The binder covered a surface of small nuclear ribonucleoprotein E, from Albugo laibachii Nc14, where a helix met neighbouring strands and an acidic turn. It was an antibody Fv, numbered here sequentially along each chain.

Target sequence: MSTRVQKPMTQPINLMFRFLQNKARVQIWLYEQTQTRIEGRIMGFDEYMNIVLDEAEEVDVKKAKRAPLGRILLKGDTITLMMSIDGSTRA

Starting design: VH: DVKLQESGGGSVKLGGSLKLSCVVSGFTFSSYIMSWVRQTPEKRLELVAVITNDADYIYYPDNVKGRFTISRDNAENTLYLQMSSLKSEDTALYYCARARAQTLIFDYWGQGTSVTVSS VL: DIQLTQSPASLAVSLGQRATISCRASQSVSLPVIHQLHWYQHKPGQPPKLLIKYASKLLSGVPARFSGSGSGTDFTLNIHPVEEEDTATYYCQHFNGGLSTFGGGTKLEIK

Structure prediction before any mutation:
């Protein structure tokens, strides 16, 4: 069975505006790290998809454990997938 | 050779309607976020509308929301702005602008089309 | 909403001298390494042109005599040495999410 990484493509381009405007808390899947995810509130981003997250947490998917990270910068090339966790299911 | 050409401007009375067009060439139109930006008589620049490449997200500032509609026809490489219930403060030079990636940083603009709203 | 205040509203600078244009934001527009403040040049009869992105990064083809600096709420565009072709109005811009605001503009003339 494949991992939770569904595809290498990012969310549709328009969702970044929506996430930032609503200060949405998002879950981010990392390149080559299927067991660990980053959650946080989007504070801003640039055209290279470098993203500043506030109130960030590192999430161990299997153990359901969280470690606070505070405010971090995620480099765009480390991101596989991003989704809002204010909606339905949190993967 | 990126080119953006606005048209459809003119004089219109208060409460009237007008539809602006912007025909583009020299790039893959369907890959870009597009915007209308206007320059007021006081030389201020104001964002008017934003539309994503597939039109699944549209943004309007409060002062035009409900009166203006941005749309695009990717097959015809054309951006539109339908304006209605026009007010005197809508008098401006209207630019079609191309956004960089997922930002509202505009790297190419047209020459603009003038809209005058008179009583 | 973030307000951008440019100063001066206009300036005249002798050929070869330095022009300094200021942009002040009503609240911080900086994240750790991302300064969401950009500069445009608008020459009469031409469309606006993006000069500098993220406070200090020059666009390809922009002469090295243009430079940008600043962080937080205070940003500066410098032109040194000023040349005749630099006659224009310069605008700062902030963008974060769906919100984009422009400064009121600074008109530069060459004496």
């Amino acid at each position: 069975m494949s991992t939770r990484v569904q595809k290498p493509m990012t969310q549709p381009i328009n969702l970044m505006f929506r996430f930032l405007q609503n200060k949405a808390r998002v879950q981010i899947w990392l390149y080559e790290q299927t067991q660990t995810r980053i959650e946080g509130r989007i504070m801003g981003f640039d055209e290279y998809m470098n993203i500043v997250l506030d109130e960030a947490e590192e999430v161990d998917v299997k153990k359901a454990k969280r470690a606070p990270l505070g405010r971090i910068l995620l480099k765009g090339d480390t991101i596989t997938l991003m989704m809002s966790i204010d909606g339905s299911t949190r993967a | 050779d990126v080119k953006l050409q606005e048209s459809g401007g003119g004089s219109v009375k208060l409460g009237g309607s007008l539809k602006l067009s912007c025909v583009v060439s020299g790039f893959t139109f369907s890959s870009y976020i597009m915007s209308w930006v206007r320059q007021t008589p006081e030389k201020r620049l104001e964002l008017v509308a934003v539309i994503t490449n597939d039109a699944d997200y549209i943004y309007y500032p409060d002062n035009v929301k409900g009166r203006f509609t941005i749309s695009r026809d990717n097959a015809e490489n054309t951006l539109y702005l339908q304006m209605s219930s026009l007010k005197s403060e809508d008098t401006a030079l209207y630019y079609c602008a191309r956004a960089r990636a997922q930002t509202l940083i505009f790297d190419y603009w047209g020459q603009g089309t003038s809209v005058t709203v008179s009583s | 909403d973030i307000q951008l205040t440019q100063s001066p509203a206009s300036l005249a600078v002798s050929l070869g001298q330095r022009a300094t244009i200021s942009c002040r934001a009503s609240q911080s527009v900086s994240l750790p390494v991302i300064h969401q403040l950009h500069w445009y040049q608008h020459k009469p009869g031409q469309p606006p042109k993006l000069l500098i992105k993220y406070a200090s990064k020059l666009l390809s083809g922009v002469p090295a005599r243009f430079s940008g600096s600043g962080s937080g709420t205070d940003f500066t565009l410098n032109i040194h040495p000023v040349e005749e072709e630099d006659t224009a109005t310069y605008y700062c811009q902030h963008f974060n999410g769906g919100l984009s605001t422009f400064g009121g503009g600074t008109k530069l003339e060459i004496k």

On the target, the helix presented I13, N14, M16, F17, R18 and Q21. The strands offered M43, F45, V52 and L73, and the turn carried E47 and Y48. Below, binder residues are marked heavy or light, and unmarked residues belong to the target. All structures and changes in binding came from computation, not measurement. Each variant was compared with its parent, the best design up to that point.

## Variant 1: light 34 and 54

With light I34→S and Y54→F, the binder likely ranked below the parent. Light I34 had rested against F45 and N50, while light Y54 had hydrogen-bonded to E47 and its backbone. The variant could not be placed reliably on the target. Either the lost nonpolar bulk or the missing hydroxyl could have been responsible.

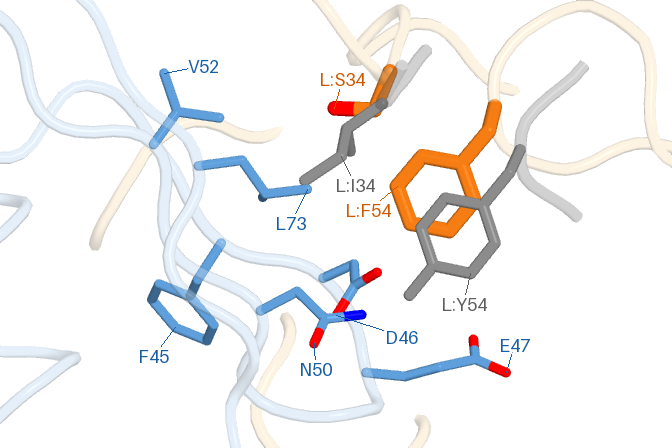
Light Y54→F and I34→S near target F45, D46, E47 and N50, with old side chains gray, new ones orange and target residues blue. The close-ups each come from a single predicted structure, whose polar contacts are dashed; some don't hold up in repeat predictions, and the text doesn't count them.

## Variant 2: light 31 and 54

Following light L31→I and Y54→H, the complex showed impaired predicted binding. Light L31 had lain across M43, G44 and V52. Isoleucine branches closer to the backbone, and histidine may have been too short to reproduce tyrosine's bonds to E47. No dependable model emerged to test either idea.

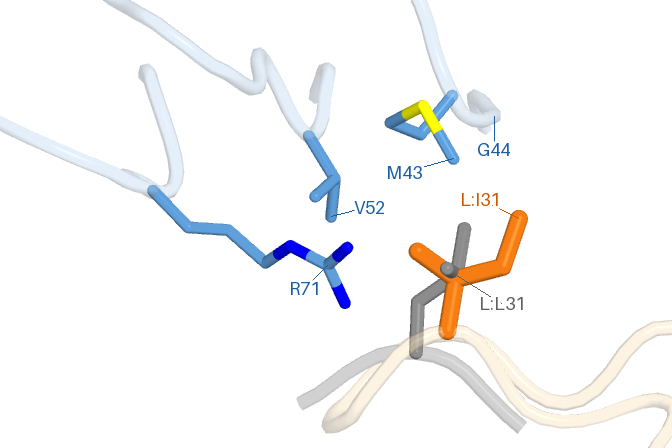
Light L31→I beside target M43, G44 and V52.

## Variant 3: heavy 100 and 103

The computed effect of heavy R100→K and T103→Y on binding was unfavorable. Both original residues had met E47, the arginine through a salt bridge. Lysine kept the charge without arginine's broad hydrogen-bonding group, and tyrosine needed more room than threonine. Either might have disturbed the site, but the variant's placement remained uncertain.

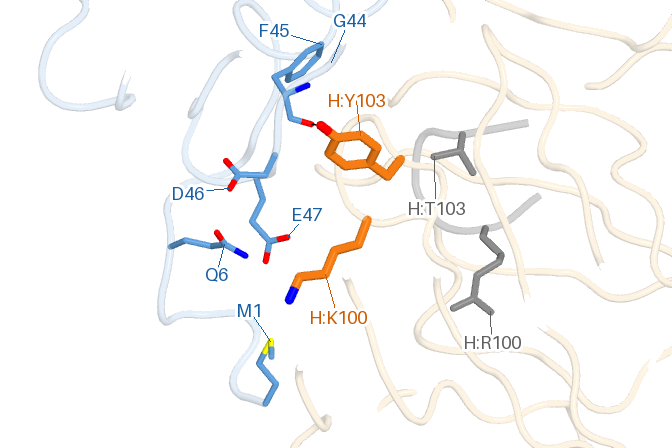
Heavy T103→Y and R100→K near target F45, D46 and E47.

## Variant 4: light 32

Light P32→M improved predicted target engagement relative to the parent. Proline had reached only V52, whereas methionine extended across V52, R71, I72 and L73. Light F95 also gained contact with L20. A long, flexible, nonpolar side chain apparently suited this largely hydrophobic strand surface, and the variant became the parent.

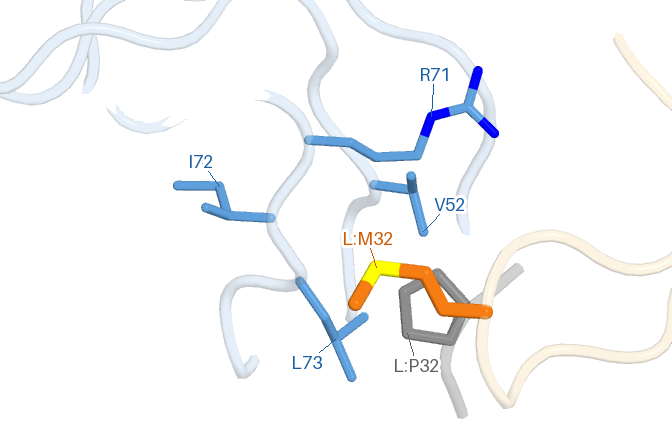
Light P32→M with target V52, R71, I72 and L73.

## Variant 5: light 33 and 34

According to the prediction, light V33→W and I34→H made the binder far worse at holding the target. Light V33 had only grazed L73, and light I34 had sat against D46 and N50. The variant found no convincing arrangement, perhaps because rings fitted poorly where compact aliphatic side chains had been.

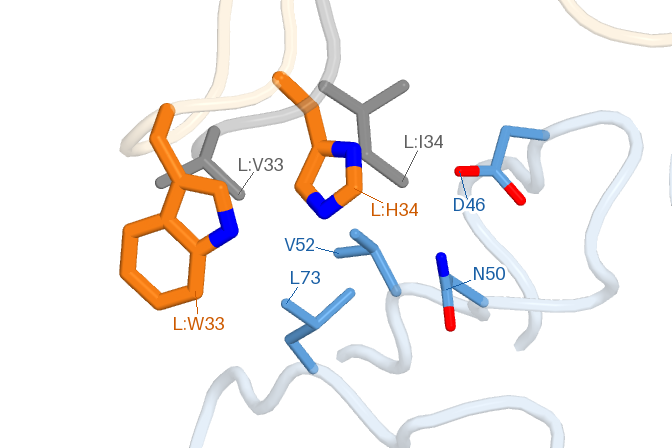
Light I34→H and V33→W, laid onto the parent's pose, near target D46, N50, V52 and L73.

## Variant 6: light 33 and 54

Light V33→W with Y54→K left a large predicted binding advantage to the parent. Lysine might have complemented D46 and E47 in charge, but it removed the ring and hydroxyl that had engaged them. The complex could not be modelled with confidence. Both variants carrying light W33 had fared very poorly, casting suspicion on its bulk without isolating it.

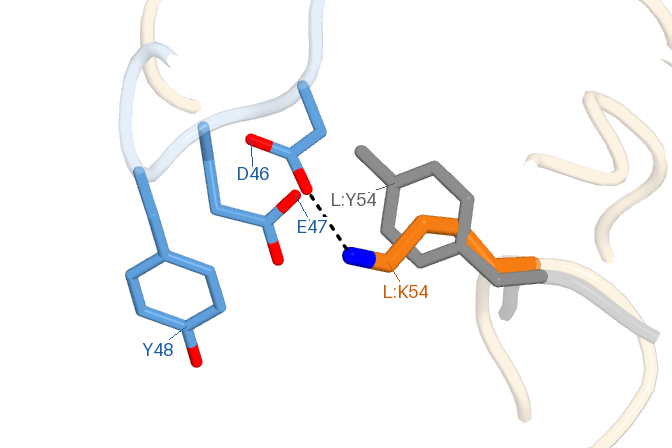
Light Y54→K beside target D46, E47 and Y48.

## Variant 7: light 31 and 32

With light L31→M and M32→Q, the binder probably fell below the parent. Light M31 retained M43 and V52 but lost G44. Light Q32 retained V52 and R71 but lost I72 and L73, suggesting that a polar amide served this patch less well than methionine. Light I34 also left D46 and N50, while the heavy chain added contacts with I13 and N14.

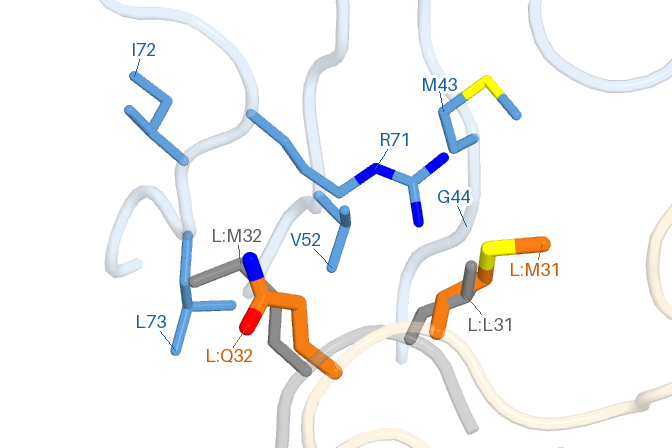
Light M32→Q and L31→M with target M43, G44, V52, I72 and L73.

## Variant 8: heavy 101 and 102

Following heavy A101→R and Q102→Y, the complex showed improved binding in the model. Heavy A101 had rested on E47, and the arginine only brushed E47 and T10. Tyrosine kept glutamine's contacts with I13, M16 and F45, gave up N14, added E47 and M49, and hydrogen-bonded to the Q11 backbone. Its ring plausibly filled the space between helix and turn better, although the mutations were not tested separately. Both were carried forward.

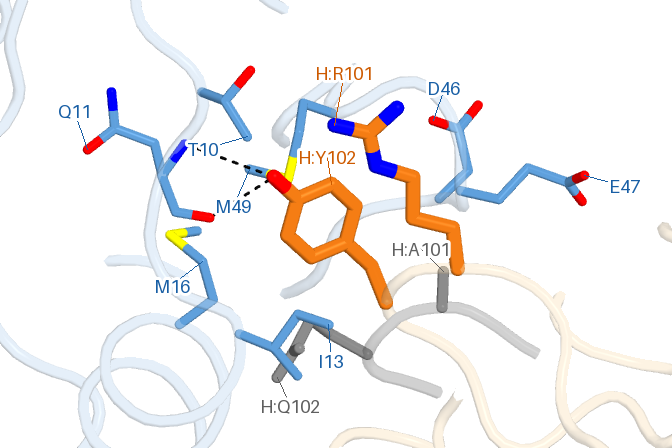
Heavy Q102→Y and A101→R among target Q11, I13, M16, E47 and M49.

## Variant 9: heavy 102 and light 32

For heavy Y102→Q and light M32→G, the predicted effect on binding was strongly unfavorable. Glutamine touched the same side chains as tyrosine and exchanged the Q11 backbone bond for one to D46. Glycine abandoned V52, R71, I72 and L73, and light L31 lost G44. The contacts pointed mainly to the uncovered strand patch, though losing the ring may also have mattered.

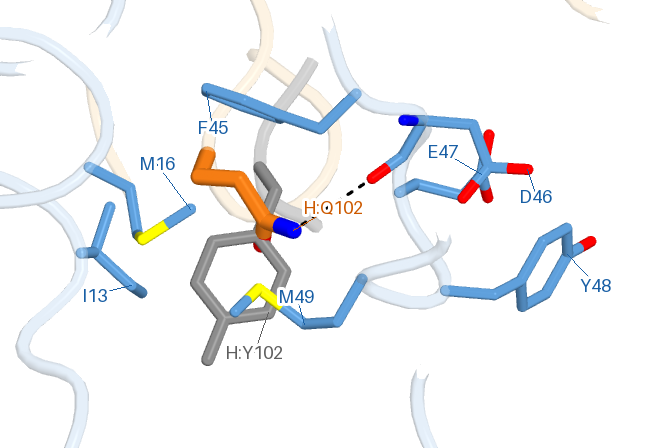
Heavy Y102→Q among target I13, M16, F45, D46 and M49.

## Variant 10: heavy 33 and light 97

Computed target engagement dropped sharply with heavy I33→F and light G97→I. Phenylalanine met I13 and F17 just as isoleucine had. Light I97 pressed against F17, L20 and Q21, where glycine had made only faint contact. However, heavy Y102 lost M16 and its Q11 bond, and heavy R100 fitted less closely against E47. Extra bulk along the helix may have displaced heavy CDR3.

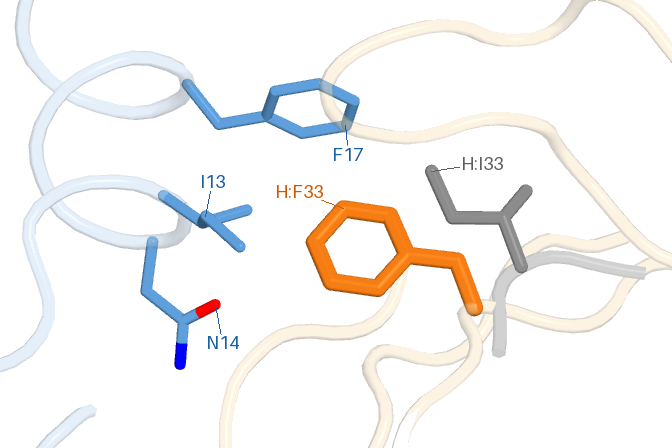
Heavy I33→F beside target I13, N14 and F17.

## Variant 11: heavy 56 and 57

Heavy D56→N and Y57→E were predicted to make the binder better at holding the target. Asparagine lost aspartate's contacts with N14 and R18. Glutamate gave up tyrosine's contacts with N14, F17 and Q21 but formed a salt bridge with R18, while heavy Y59 took over F17 and Q21. Charge pairing, with a neighbouring ring covering the helix, offered a likely explanation. This double mutant became the parent.

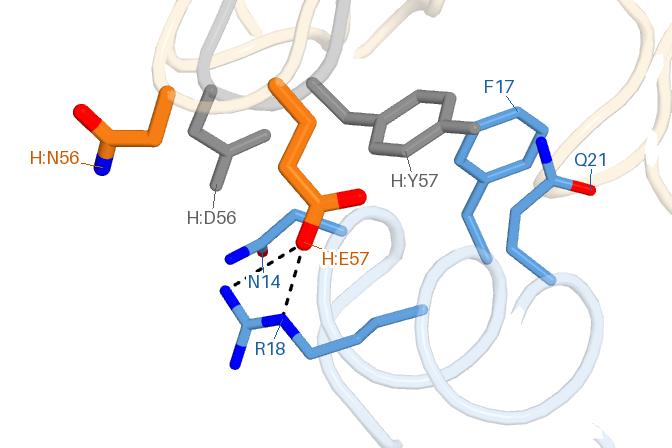
Heavy Y57→E and D56→N near target N14, F17, R18 and Q21.

## Variant 12: heavy 101 and light 33

Heavy R101→E with light V33→T, set against the parent, gave roughly a tie in predicted binding. Glutamate still touched E47 but lacked arginine's bond to its backbone, and light Y54 lost its bond to the E47 side chain. Threonine grazed L73 as valine had. The tolerated charge reversal suggested that heavy 101 was not an essential electrostatic partner. The parent was retained.

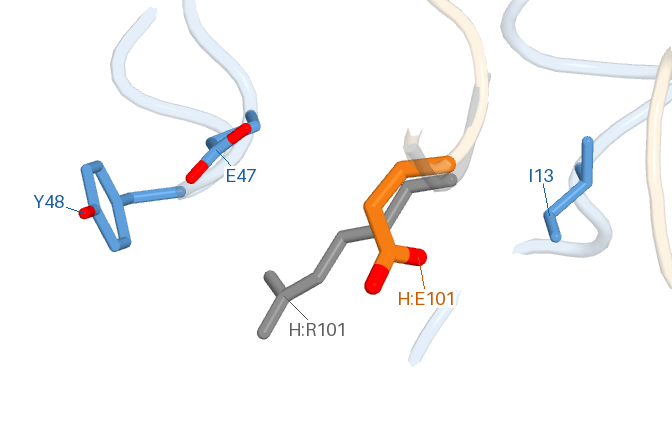
Heavy R101→E near target I13, E47 and Y48.

## Variant 13: heavy 100 and light 36

With heavy R100→N and light Q36→V, the binder likely ranked far below the parent. Asparagine could not replace the salt bridge to E47, and valine could not reproduce glutamine's hydrogen bond to the F45 backbone. No reliable complex was obtained, consistent with one or both polar interactions anchoring the binder.

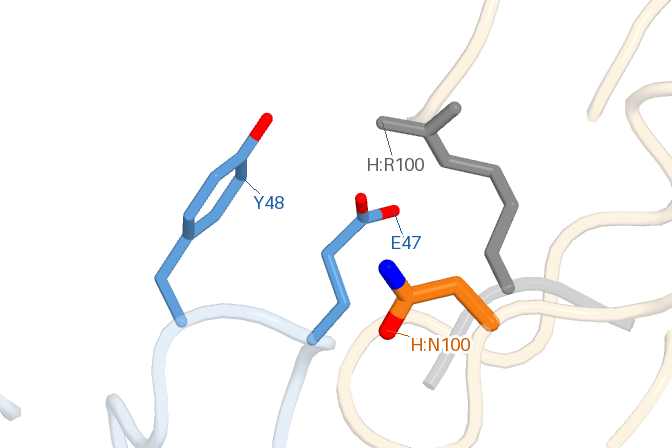
Heavy R100→N, laid onto the parent's pose, near target E47 and Y48.

## Variant 14: heavy 105

Following heavy I105→M, modelled binding was severely impaired. Both side chains made only marginal contact with E47, although heavy R100 sat less snugly against that residue afterwards. These contacts did not explain so large a loss. The branched isoleucine may have supported the shape of heavy CDR3.

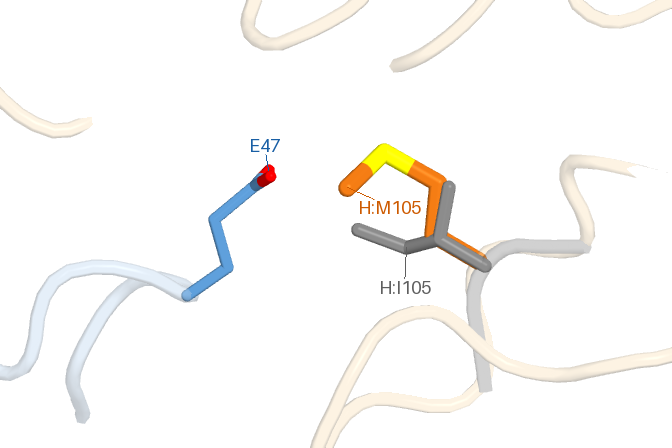
Heavy I105→M near target E47.

## Variant 15: light 53

Light K53→N had an unfavorable computed effect on binding. This framework lysine had formed a salt bridge with E47 and a hydrogen bond with Y48. The shorter, neutral asparagine made neither and scarcely reached E47. As a lone mutation, it gave direct support for a long, positive side chain beside the turn.

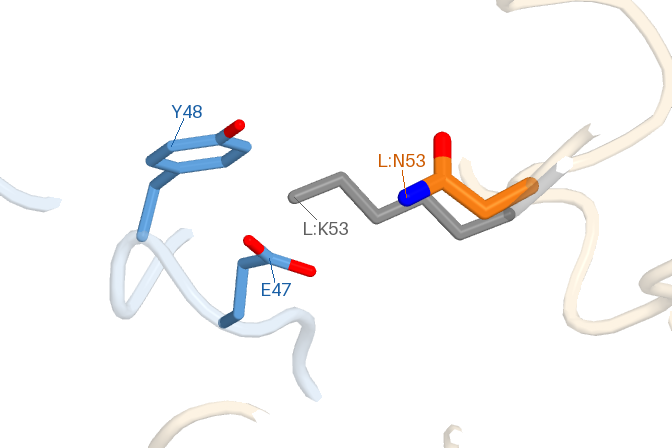
Light K53→N beside target E47 and Y48.

## Variant 16: heavy 31 and light 31

Predicted target engagement with heavy S31→G and light L31→F was comparable to the parent's. Heavy 31 remained at the fringe of I13, and phenylalanine covered M43, G44 and V52 as leucine had. Small gains and losses elsewhere seemed to balance. The ring was apparently accommodated without reaching new surface, and neither mutation was kept.

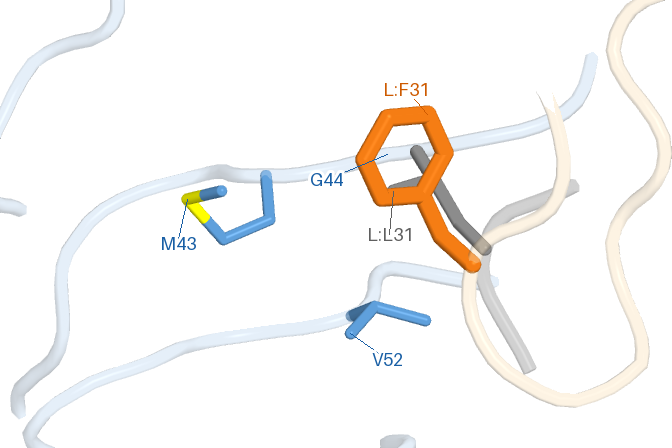
Light L31→F over target M43, G44 and V52.

## Variant 17: heavy 54 and 102

By the prediction, heavy D54→G and Y102→S left the binder much worse at holding the target. Glycine lost aspartate's hydrogen bond to N14. In this parent, heavy Y102 had contacted I13, M16, F17, F45, E47 and M49 and bonded to the backbone of D46, E47 and M49. Serine retained only I13 and F45. The vacated space probably mattered, though the N14 bond could have contributed.

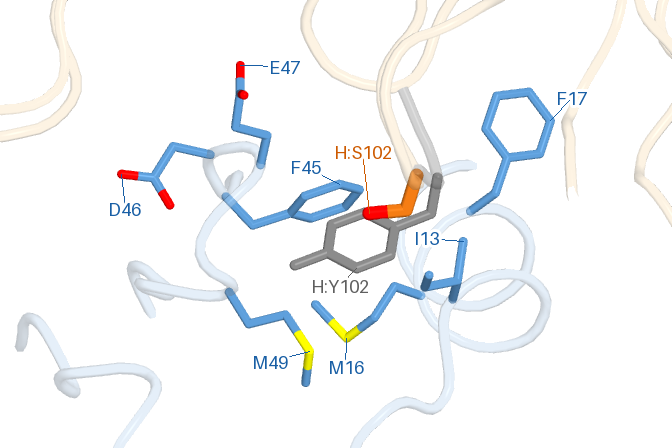
Heavy Y102→S among target I13, M16, F17, F45, E47 and M49.

## Variant 18: heavy 57 and light 96

Between the parent and the variant with heavy E57→I and light N96→W, the predicted binding advantage went to the parent. Isoleucine lost the R18 salt bridge, and heavy Y59 left F17 and Q21. Tryptophan lost light N96's hydrogen bonds with K23 and the M43 backbone. Neither new residue held a lasting contact, so hydrophobic bulk seemed a poor substitute for these polar pairings.

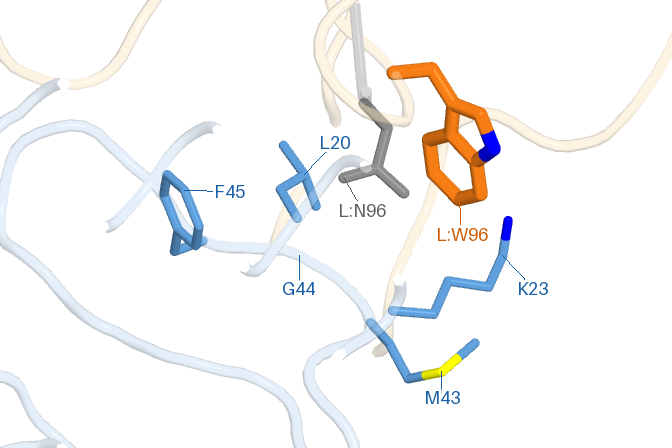
Light N96→W near target L20, K23 and M43.

## What the predictions favored

The best design overall was variant 11, carrying light P32→M and heavy A101→R, Q102→Y, D56→N and Y57→E. Its interface was modelled with confidence, and its predicted binding ranked far above that of the starting design.

Final design: VH: DVKLQESGGGSVKLGGSLKLSCVVSGFTFSSYIMSWVRQTPEKRLELVAVITNDANEIYYPDNVKGRFTISRDNAENTLYLQMSSLKSEDTALYYCARARRYTLIFDYWGQGTSVTVSS VL: DIQLTQSPASLAVSLGQRATISCRASQSVSLMVIHQLHWYQHKPGQPPKLLIKYASKLLSGVPARFSGSGSGTDFTLNIHPVEEEDTATYYCQHFNGGLSTFGGGTKLEIK

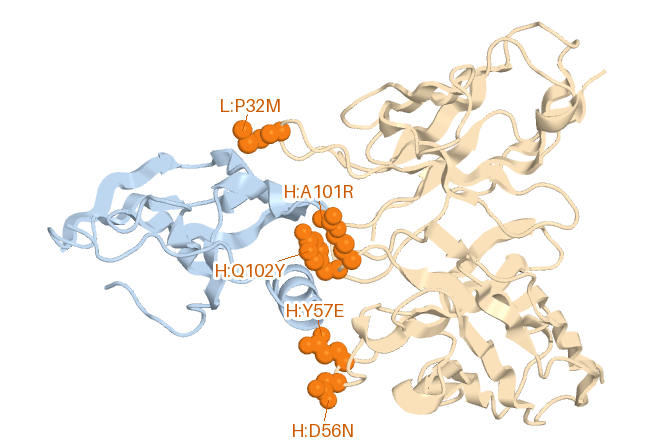
The final complex, with the target pale blue, the binder pale orange and side chains that differ from the start as orange spheres.

The predictions favored substantial side chains on the hydrophobic surfaces: tyrosine at heavy 102 between helix and turn, methionine at light 32 over V52, I72 and L73, and leucine or phenylalanine at light 31. Heavy I33, Y59 and L104 and light F95 surrounded F17.

Charged and polar sites favored matched partners. Heavy R100 and light K53 paired with E47, supported by light Y54, and heavy E57 paired with R18. Heavy D54 bonded to N14, while light Q36 and N96 bonded to exposed strand backbone.

The clearest changes to avoid, each tested alone, were light K53→N and heavy I105→M. Paired mutations also argued against shrinking light 32 or heavy 102, removing the polar anchors, replacing light I34, or adding bulk at light 33, light 97 or heavy 33. Overall, the models favored a binder that covered the nonpolar patches without crowding the helix and kept positive charge within reach of E47.